The target is a bacterial SRPBCC family protein.

Target sequence: MKHIYILFTICLTYNLGYTQMATAKEIAPNVSSKIKIKARVDTVWEYLLEFEKLSEFGSGIVSKSTTKGIGLGALRDVVFKDGTKRSEEVETVVPRFKKVGFKVLTPSKPFSRYYYSFQVNRANELECLVTLKSYYGLHNKKEKNQTKQKVEKELETLLKGLKKHFENQN

Starting minibinder: SEIKELAKKVIEAMKRLLKEYKGSKNAAKAQKFLSDFIKQAASGKMNEDLIEIYFKRFERIIKQ

The two are predicted to dock like this:
């Protein structure tokens, strides 16, 4: 019985190590933006898992956000200030990396597909770095540069709102 | 598994808190959250860190 335990442990450890060593092809985001926030990494991470809070920190561009469920597979409906609407599903929750991501279910023009993710990294004991990445496809490639600029502004506005939320609550 | 066993213990703790704080103005919201937590636990897509985060959020909701 001792030898079976040892073999199982070694096999499990080796398989985990091999999986981590296997090259996983990471797709580059179309847009990546980041901001340093004077708040603890865990505090910001936990807040981002309250999906309805998008209308709070994103109030610069979002007028309403409602959520059904928690965690992976939760649904979020977003109404923007310009009147456009977006339905999202939580597709990614990776607690070890403090990463959460949202898939747009029926993306509107110009997008053929749209996914975005937040990741929170420790900067120090009192600060964190929040990275926001968007991955999308376009129906019309001629709109590439214009669309990228619009997405960049959206991500920057969301991150500035997130920073303001935590730094103005003192 | 140990994660499923932990989630069951946390579900029972949430149920006890609902009884203890039955007069809370957020009791209905806390019951909805518990229902969502049970669904998420049954999916097998939780780890110890998430369970702790969700329990803390439940406590915040019910203890107002």

All structures and binding effects described here are predicted by computation; none is measured in a laboratory.

The first candidate swaps Tyr54→Lys in the binder's third helix, where the tyrosine rests against the target's Ile70. The modelled interaction gets much weaker, and the starting design remains the running best. No reliable pose emerges, but a flexible, charged lysine is probably a poor substitute for an aromatic ring beside this hydrophobic loop residue.

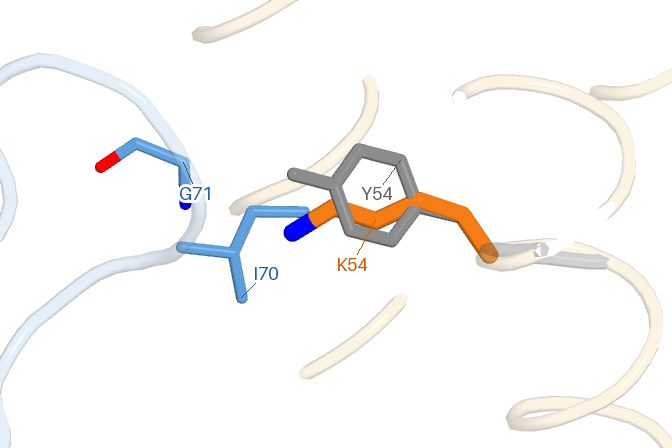
Tyr54→Lys is overlaid on the earlier pose near Ile70 and Gly71, with the old side chain gray, the new one orange and target residues blue. Only one of the repeated predictions is pictured each time, with dashes for its possible hydrogen bonds; a bond that most other predictions lack is treated as absent in the text.

Asp36→Leu changes a second-helix residue lying against the target's Gly69 and Ile70. Computed binding goes down, so the aspartate stays. Leucine touches the same residues, while the pose shifts and the binder's Tyr54 gains a hydrogen bond to the target's Gly71 backbone. These contacts do not explain the loss.

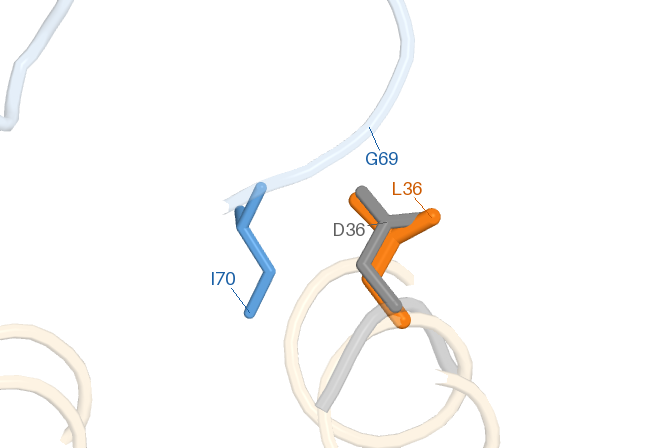
Asp36→Leu is shown with the target's Gly69 and Ile70.

Further along that helix, Gln40 hydrogen-bonds to the backbone of the target's Ile70 and Leu72 and packs against Ile70 and Gly71. With Gln40→Leu, the modelled interaction is essentially unchanged, and the swap is not kept. Leucine retains only the Ile70 contact, where hydrophobic packing may offset the lost hydrogen bonds in this design.

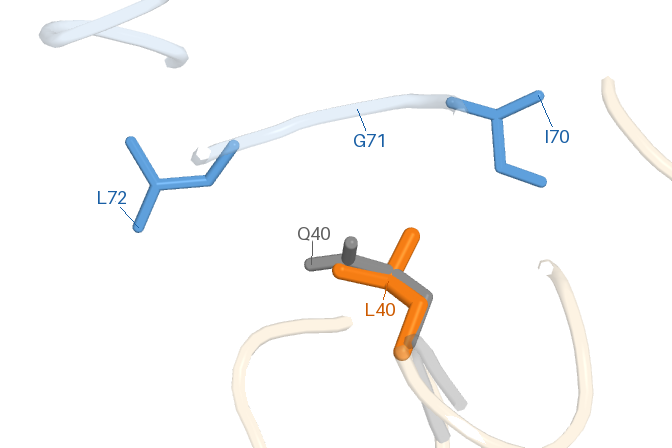
Gln40→Leu is shown beside the target's Ile70, Gly71 and Leu72.

Ser43→Ala alters a second-helix position with no steady target contact. The swap is predicted to stabilize the complex and gives a new running best. Alanine makes no lasting contact either, but the pose shifts and the binder's Tyr54 hydrogen-bonds to the target's Gly71 backbone. That bond also appeared with Asp36→Leu, so it is no guarantee of a gain; alanine's preference for helices may contribute.

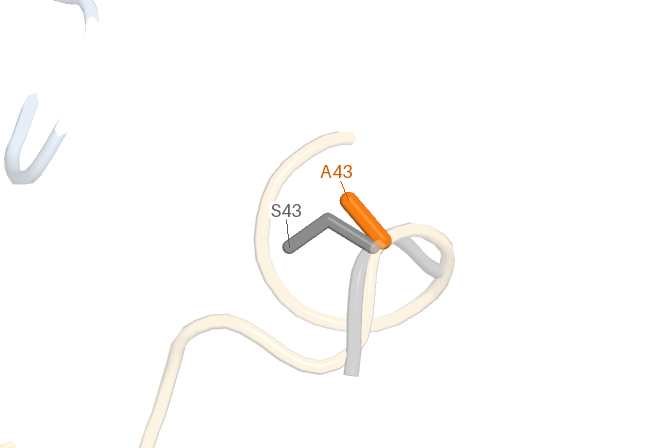
Ser43→Ala is shown with the old binder overlaid on the new pose and no target residue close enough to draw.

The next candidate combines Phe37→Tyr, Leu50→Ala and Lys56→Arg. Phe37 grazes the target's Ile70, Leu50 sits against its Val93 and Pro95, and Lys56 forms a salt bridge with its Glu46. Computed binding drops sharply, and all three swaps are set aside. The pose is uncertain. Shrinking Leu50 could uncover a hydrophobic patch, although no swap can be blamed individually.

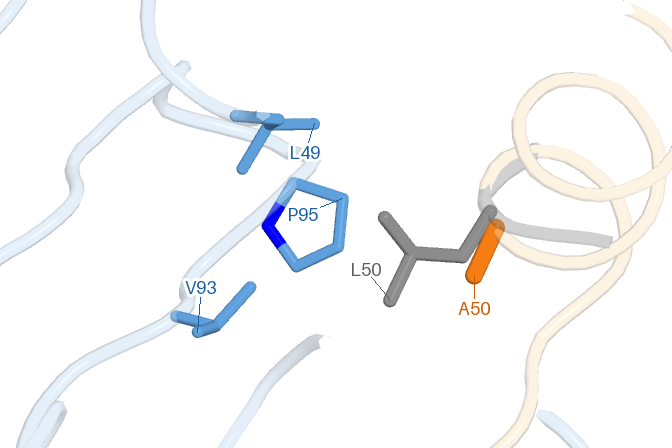
Leu50→Ala is overlaid on the earlier pose near the target's Leu49, Val93 and Pro95.

Phe33→Ile replaces a second-helix ring that packs against the target's Ile70. This is predicted to destabilize the complex severely, so phenylalanine stays. No dependable pose is found. Isoleucine is also hydrophobic, but it probably lacks the ring's reach and broad face.

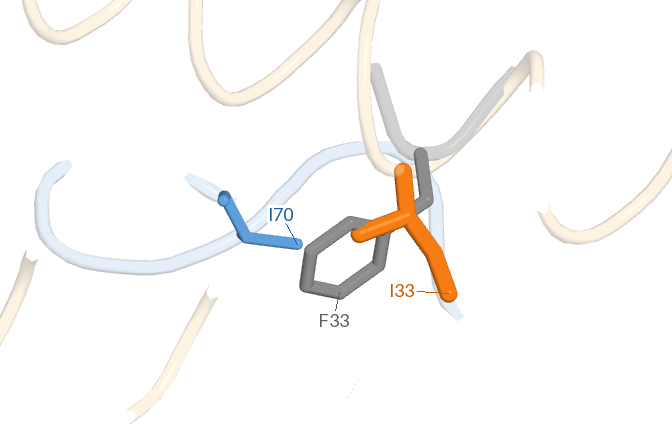
Phe33→Ile is overlaid on the earlier pose beside the target's Ile70.

In the loop between the binder's second and third helices, Lys45 touches the target's Leu72 and uses its backbone to hydrogen-bond to the target's Tyr18. With Lys45→His, the modelled interaction gets stronger, and this candidate becomes the running best. Histidine keeps only the Leu72 contact. As the pose shifts, Gln40 packs against the target's Gly71, while Leu50 leaves the target's Val93 and Tyr54 loses its bond to Gly71. A compact ring may suit Leu72 better than a charged chain, though the mixed changes leave the cause open.

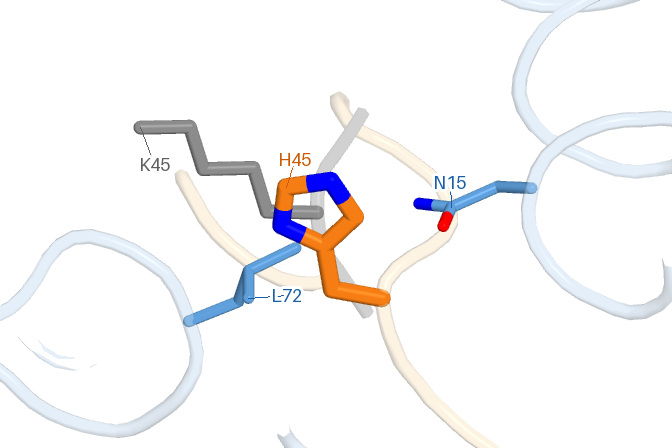
Lys45→His is shown with the target's Asn15 and Leu72.

Lys56→Arg now comes alone, at the third-helix position paired with the target's Glu46. Computed binding holds about level, and the running best is unchanged. Arginine forms the same salt bridge, suggesting that either positive side chain serves.

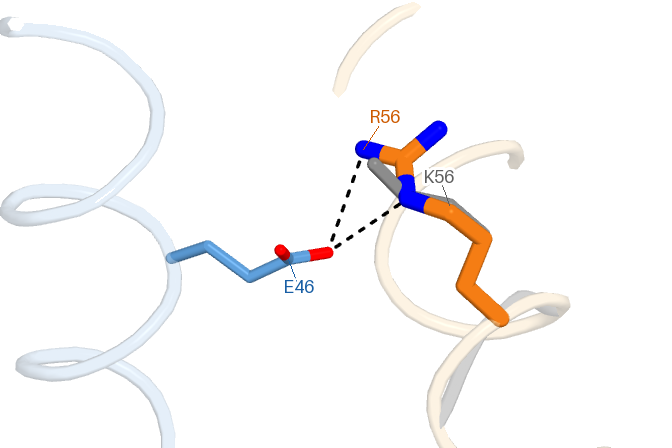
Lys56→Arg is shown near the target's Glu46, with the old binder overlaid on the new pose.

Another candidate joins Lys56→Arg with Asn47→Ser and Glu52→Gly. Lys56 pairs with the target's Glu46, Asn47 in the binder's loop touches the target's Pro95, and the binder's Glu52 has no steady partner. Together the swaps are predicted to stabilize the complex, and all three enter the running best. Arg56 and Ser47 preserve the old contacts, and Gly52 makes no lasting one. The binder's Asp49 now hydrogen-bonds to the target's Trp45 and packs against Pro95, while Leu50 regains Val93. Since arginine alone was neutral, the gain probably involves one or both other swaps, perhaps by letting the third helix settle closer.

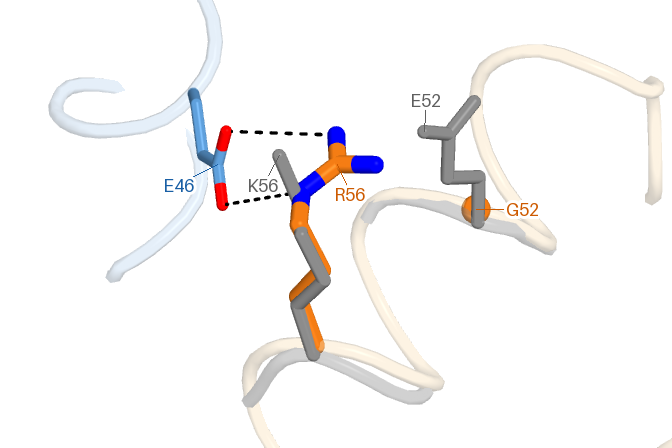
Lys56→Arg and Glu52→Gly are shown with the target's Glu46.

Phe33→Val revisits the ring lying against the target's Ile70. The modelled interaction gets far weaker, and the swap is dropped. As with isoleucine, the pose is unresolved, which supports the idea that a shorter, branched side chain cannot fill this space.

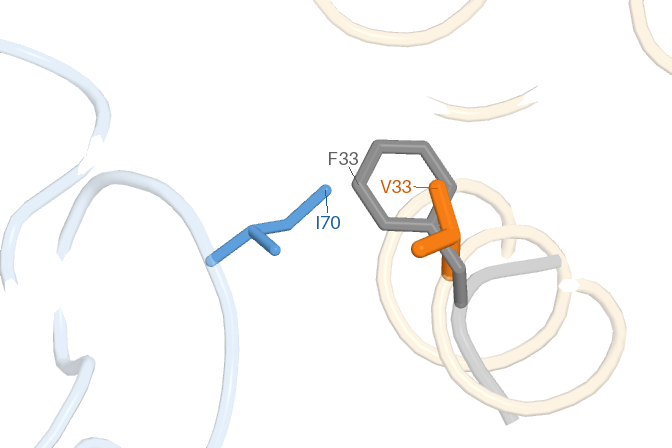
Phe33→Val is overlaid on the earlier pose beside the target's Ile70.

The binder's Ile53, in the third helix, packs against Glu46 and Leu49 on a target helix. Ile53→Trp sends computed binding steeply down and is not adopted. No trustworthy pose results; the bulky indole may simply not fit between the helices.

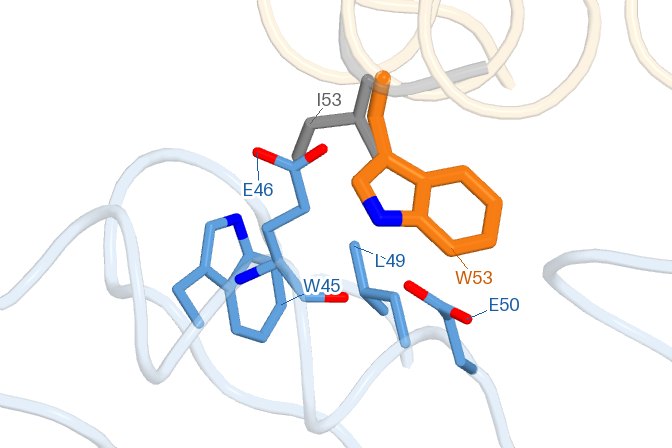
Ile53→Trp is overlaid on the earlier pose near the target's Trp45, Glu46, Leu49 and Glu50.

One turn along, Arg57 lies against the target's Glu50. Arg57→Asn is predicted to destabilize the complex greatly, so arginine remains. Asparagine only brushes Glu50, and the binder's Gln40 loses contact with the target's Gly71. Length and positive charge probably both help beside this acidic residue.

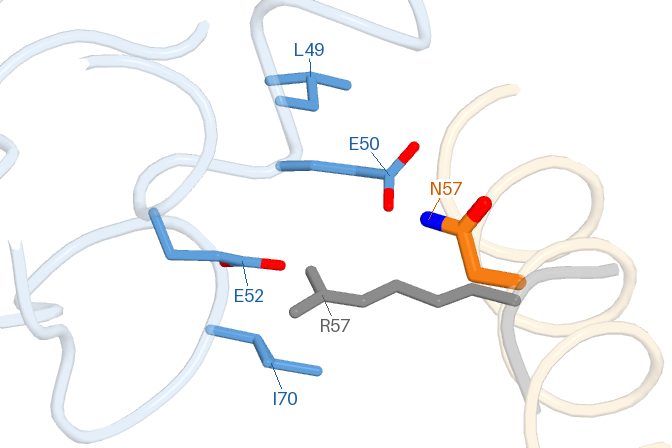
Arg57→Asn is shown with the target's Leu49, Glu50, Glu52 and Ile70.

Lys8→Gln, Gln40→Leu and Asp49→Glu come together. Lys8, in the first helix, has no steady target contact; Gln40 bonds to and packs against the target's Ile70–Leu72 loop; Asp49 bonds to the target's Trp45 and touches Pro95. The modelled interaction gets weaker, and none is carried forward. Gln8 still has no partner, Leu40 packs without hydrogen bonds, and Glu49 scarcely reaches Trp45 or Pro95. Tyr54 gains a bond to the target's Ile70 backbone, while Asp36 leaves its Gly69. The lost hydrogen bonds are a plausible cause, but their shares cannot be separated.

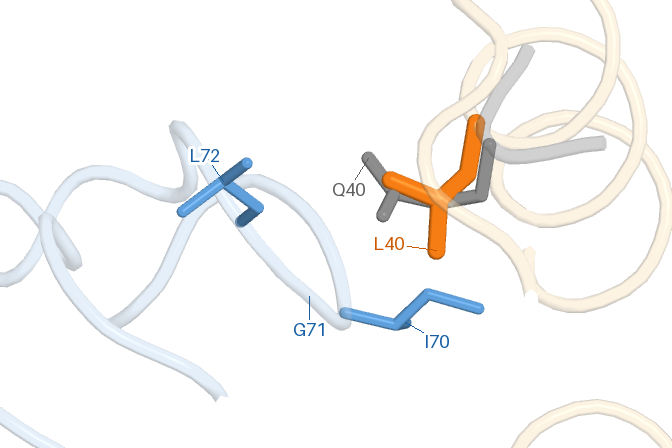
Gln40→Leu is shown with the target's Ile70, Gly71 and Leu72.

Gln40→Met replaces the amide that bonds to the backbone of the target's Ile70 and Leu72. Computed binding falls a long way, and glutamine stays. Methionine packs against Ile70 and Gly71 without those bonds, and the binder's Asp36 again loses the target's Gly69. In this design, similar length apparently cannot replace the amide's hydrogen bonding.

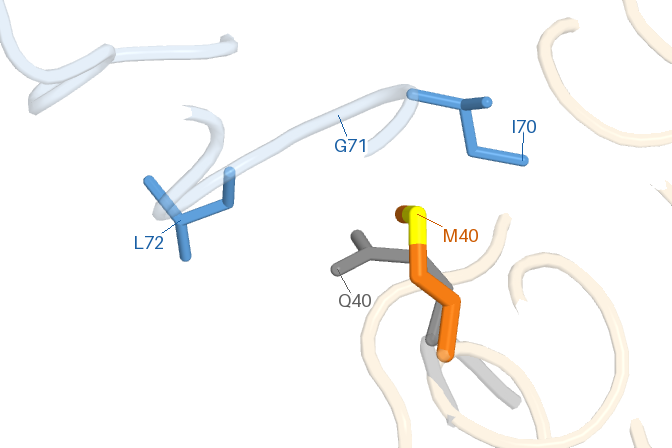
Gln40→Met is shown with the target's Ile70, Gly71 and Leu72.

Ser47→Leu enlarges the loop residue touching the target's Pro95. The modelled interaction gets much weaker, leaving serine in place. Leucine still touches Pro95, but the binder's Asp49 loses its hydrogen bond to the target's Trp45. That bond was also absent with asparagine here, so a larger side chain may disturb its geometry.

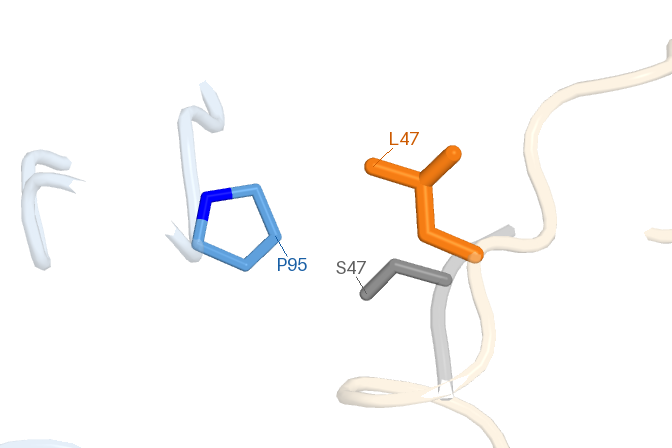
Ser47→Leu is shown beside the target's Pro95.

Arg57→Ala trims the side chain resting on the target's Glu50. Computed binding goes down, and the running best stands. Alanine makes no steady contact, again suggesting that arginine's reach and charge matter. It costs less than asparagine, possibly because it suits a helix better.

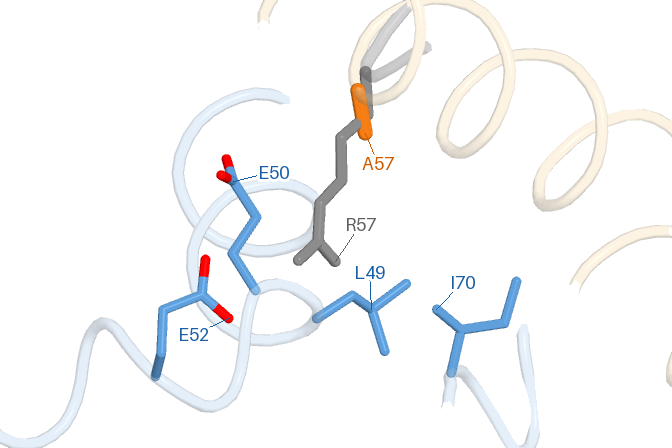
Arg57→Ala is shown with the target's Leu49, Glu50, Glu52 and Ile70.

The next candidate carries Gln40→Met, His45→Ile and Ser47→Leu, at positions that respectively bond to the target's Ile70–Leu72 backbone, pack against its Leu72 and touch its Pro95. The combination is predicted to destabilize the complex heavily and is discarded. Met40 packs without hydrogen bonds, Ile45 hardly meets Leu72, and Leu47 reaches Val93 as well as Pro95. Elsewhere, Asp36, Asp49 and Leu50 lose their respective contacts with the target's Gly69, Trp45 and Val93. Met40 and Leu47 were each costly alone, so the effect of Ile45 is unknown.

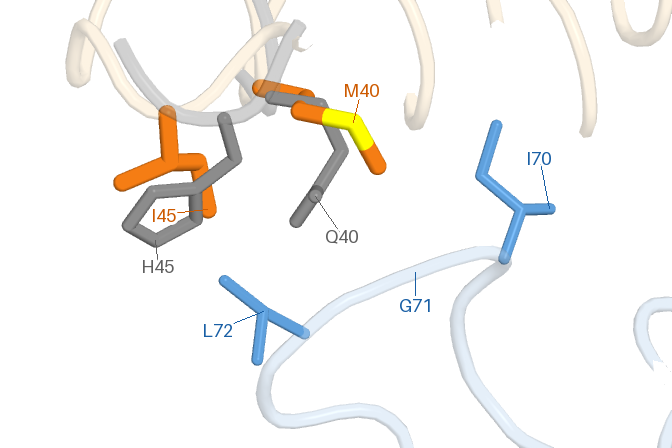
Gln40→Met and His45→Ile are shown with the target's Ile70, Gly71 and Leu72.

Tyr54→Arg changes the binder's ring that rests on the target's Ile70. Computed binding plunges, and tyrosine is retained. As with lysine, there is no credible pose, consistent with a long, charged side chain being ill suited to this hydrophobic contact.

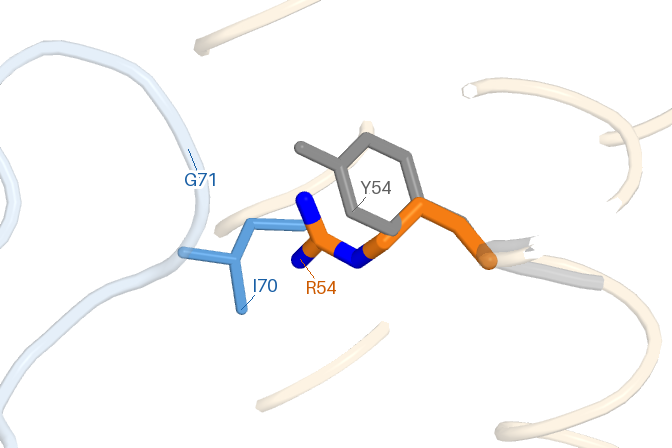
Tyr54→Arg is overlaid on the earlier pose near the target's Ile70 and Gly71.

Gln40→Leu returns alone, replacing the glutamine bonded to the target's Ile70 and Leu72 backbone. The modelled interaction gets weaker, and the swap is not kept. Leucine touches only the target's Gly71, and Asp36 loses its contact with Gly69. The same swap was neutral in the starting design, so the current pose may depend more on glutamine's hydrogen bonds.

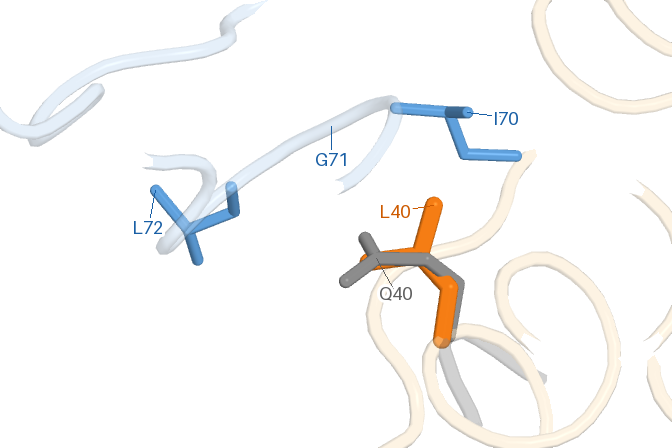
Gln40→Leu is shown beside the target's Ile70, Gly71 and Leu72.

The best design overall carries Ser43→Ala, Lys45→His, Asn47→Ser, Glu52→Gly and Lys56→Arg. Its modelled interaction is far stronger than the starting design's, and its interface is predicted with confidence.

Final sequence: SEIKELAKKVIEAMKRLLKEYKGSKNAAKAQKFLSDFIKQAAAGHMSEDLIGIYFRRFERIIKQ

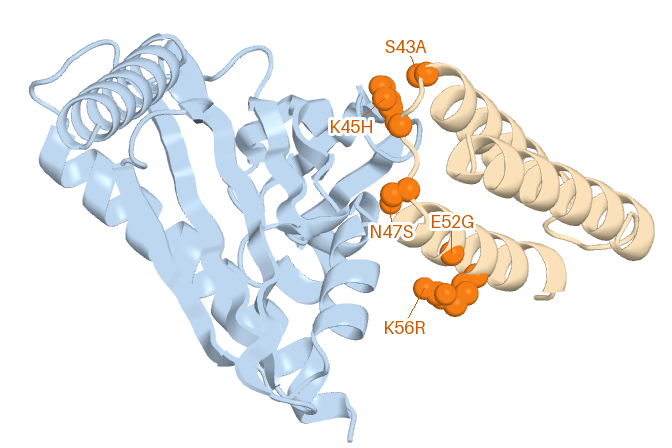
The whole final complex shows the target in pale blue, the binder in pale orange and the side chains that differ from the start as orange spheres.

The predictions favor a binder that surrounds the target's Gly69–Leu72 loop with aromatic rings at binder positions 33 and 54, aspartate at 36, a backbone-bonding glutamine at 40 and histidine at 45. Alanine is preferred to serine at 43, despite making no steady contact. Near the target's Trp45, Val93 and Pro95, they favor a small Ser47, a hydrogen-bonding Asp49 and a hydrophobic Leu50, although Asp49 and Leu50 were changed only alongside other swaps, as was position 52.

Against the target's Glu46 and Leu49, the moderately sized Ile53 is favored. The acidic Glu46 and Glu50 suit long, positive side chains: lysine or arginine at binder position 56, arginine at 57, and Arg60, which forms a salt bridge with Glu50 but was never varied. The predictions argue against branched replacements for Phe33, positive charge at 54, leucine at 36 or 47, tryptophan at 53, short side chains at 57, and trading Gln40's hydrogen bonds for hydrophobic packing in the improved design.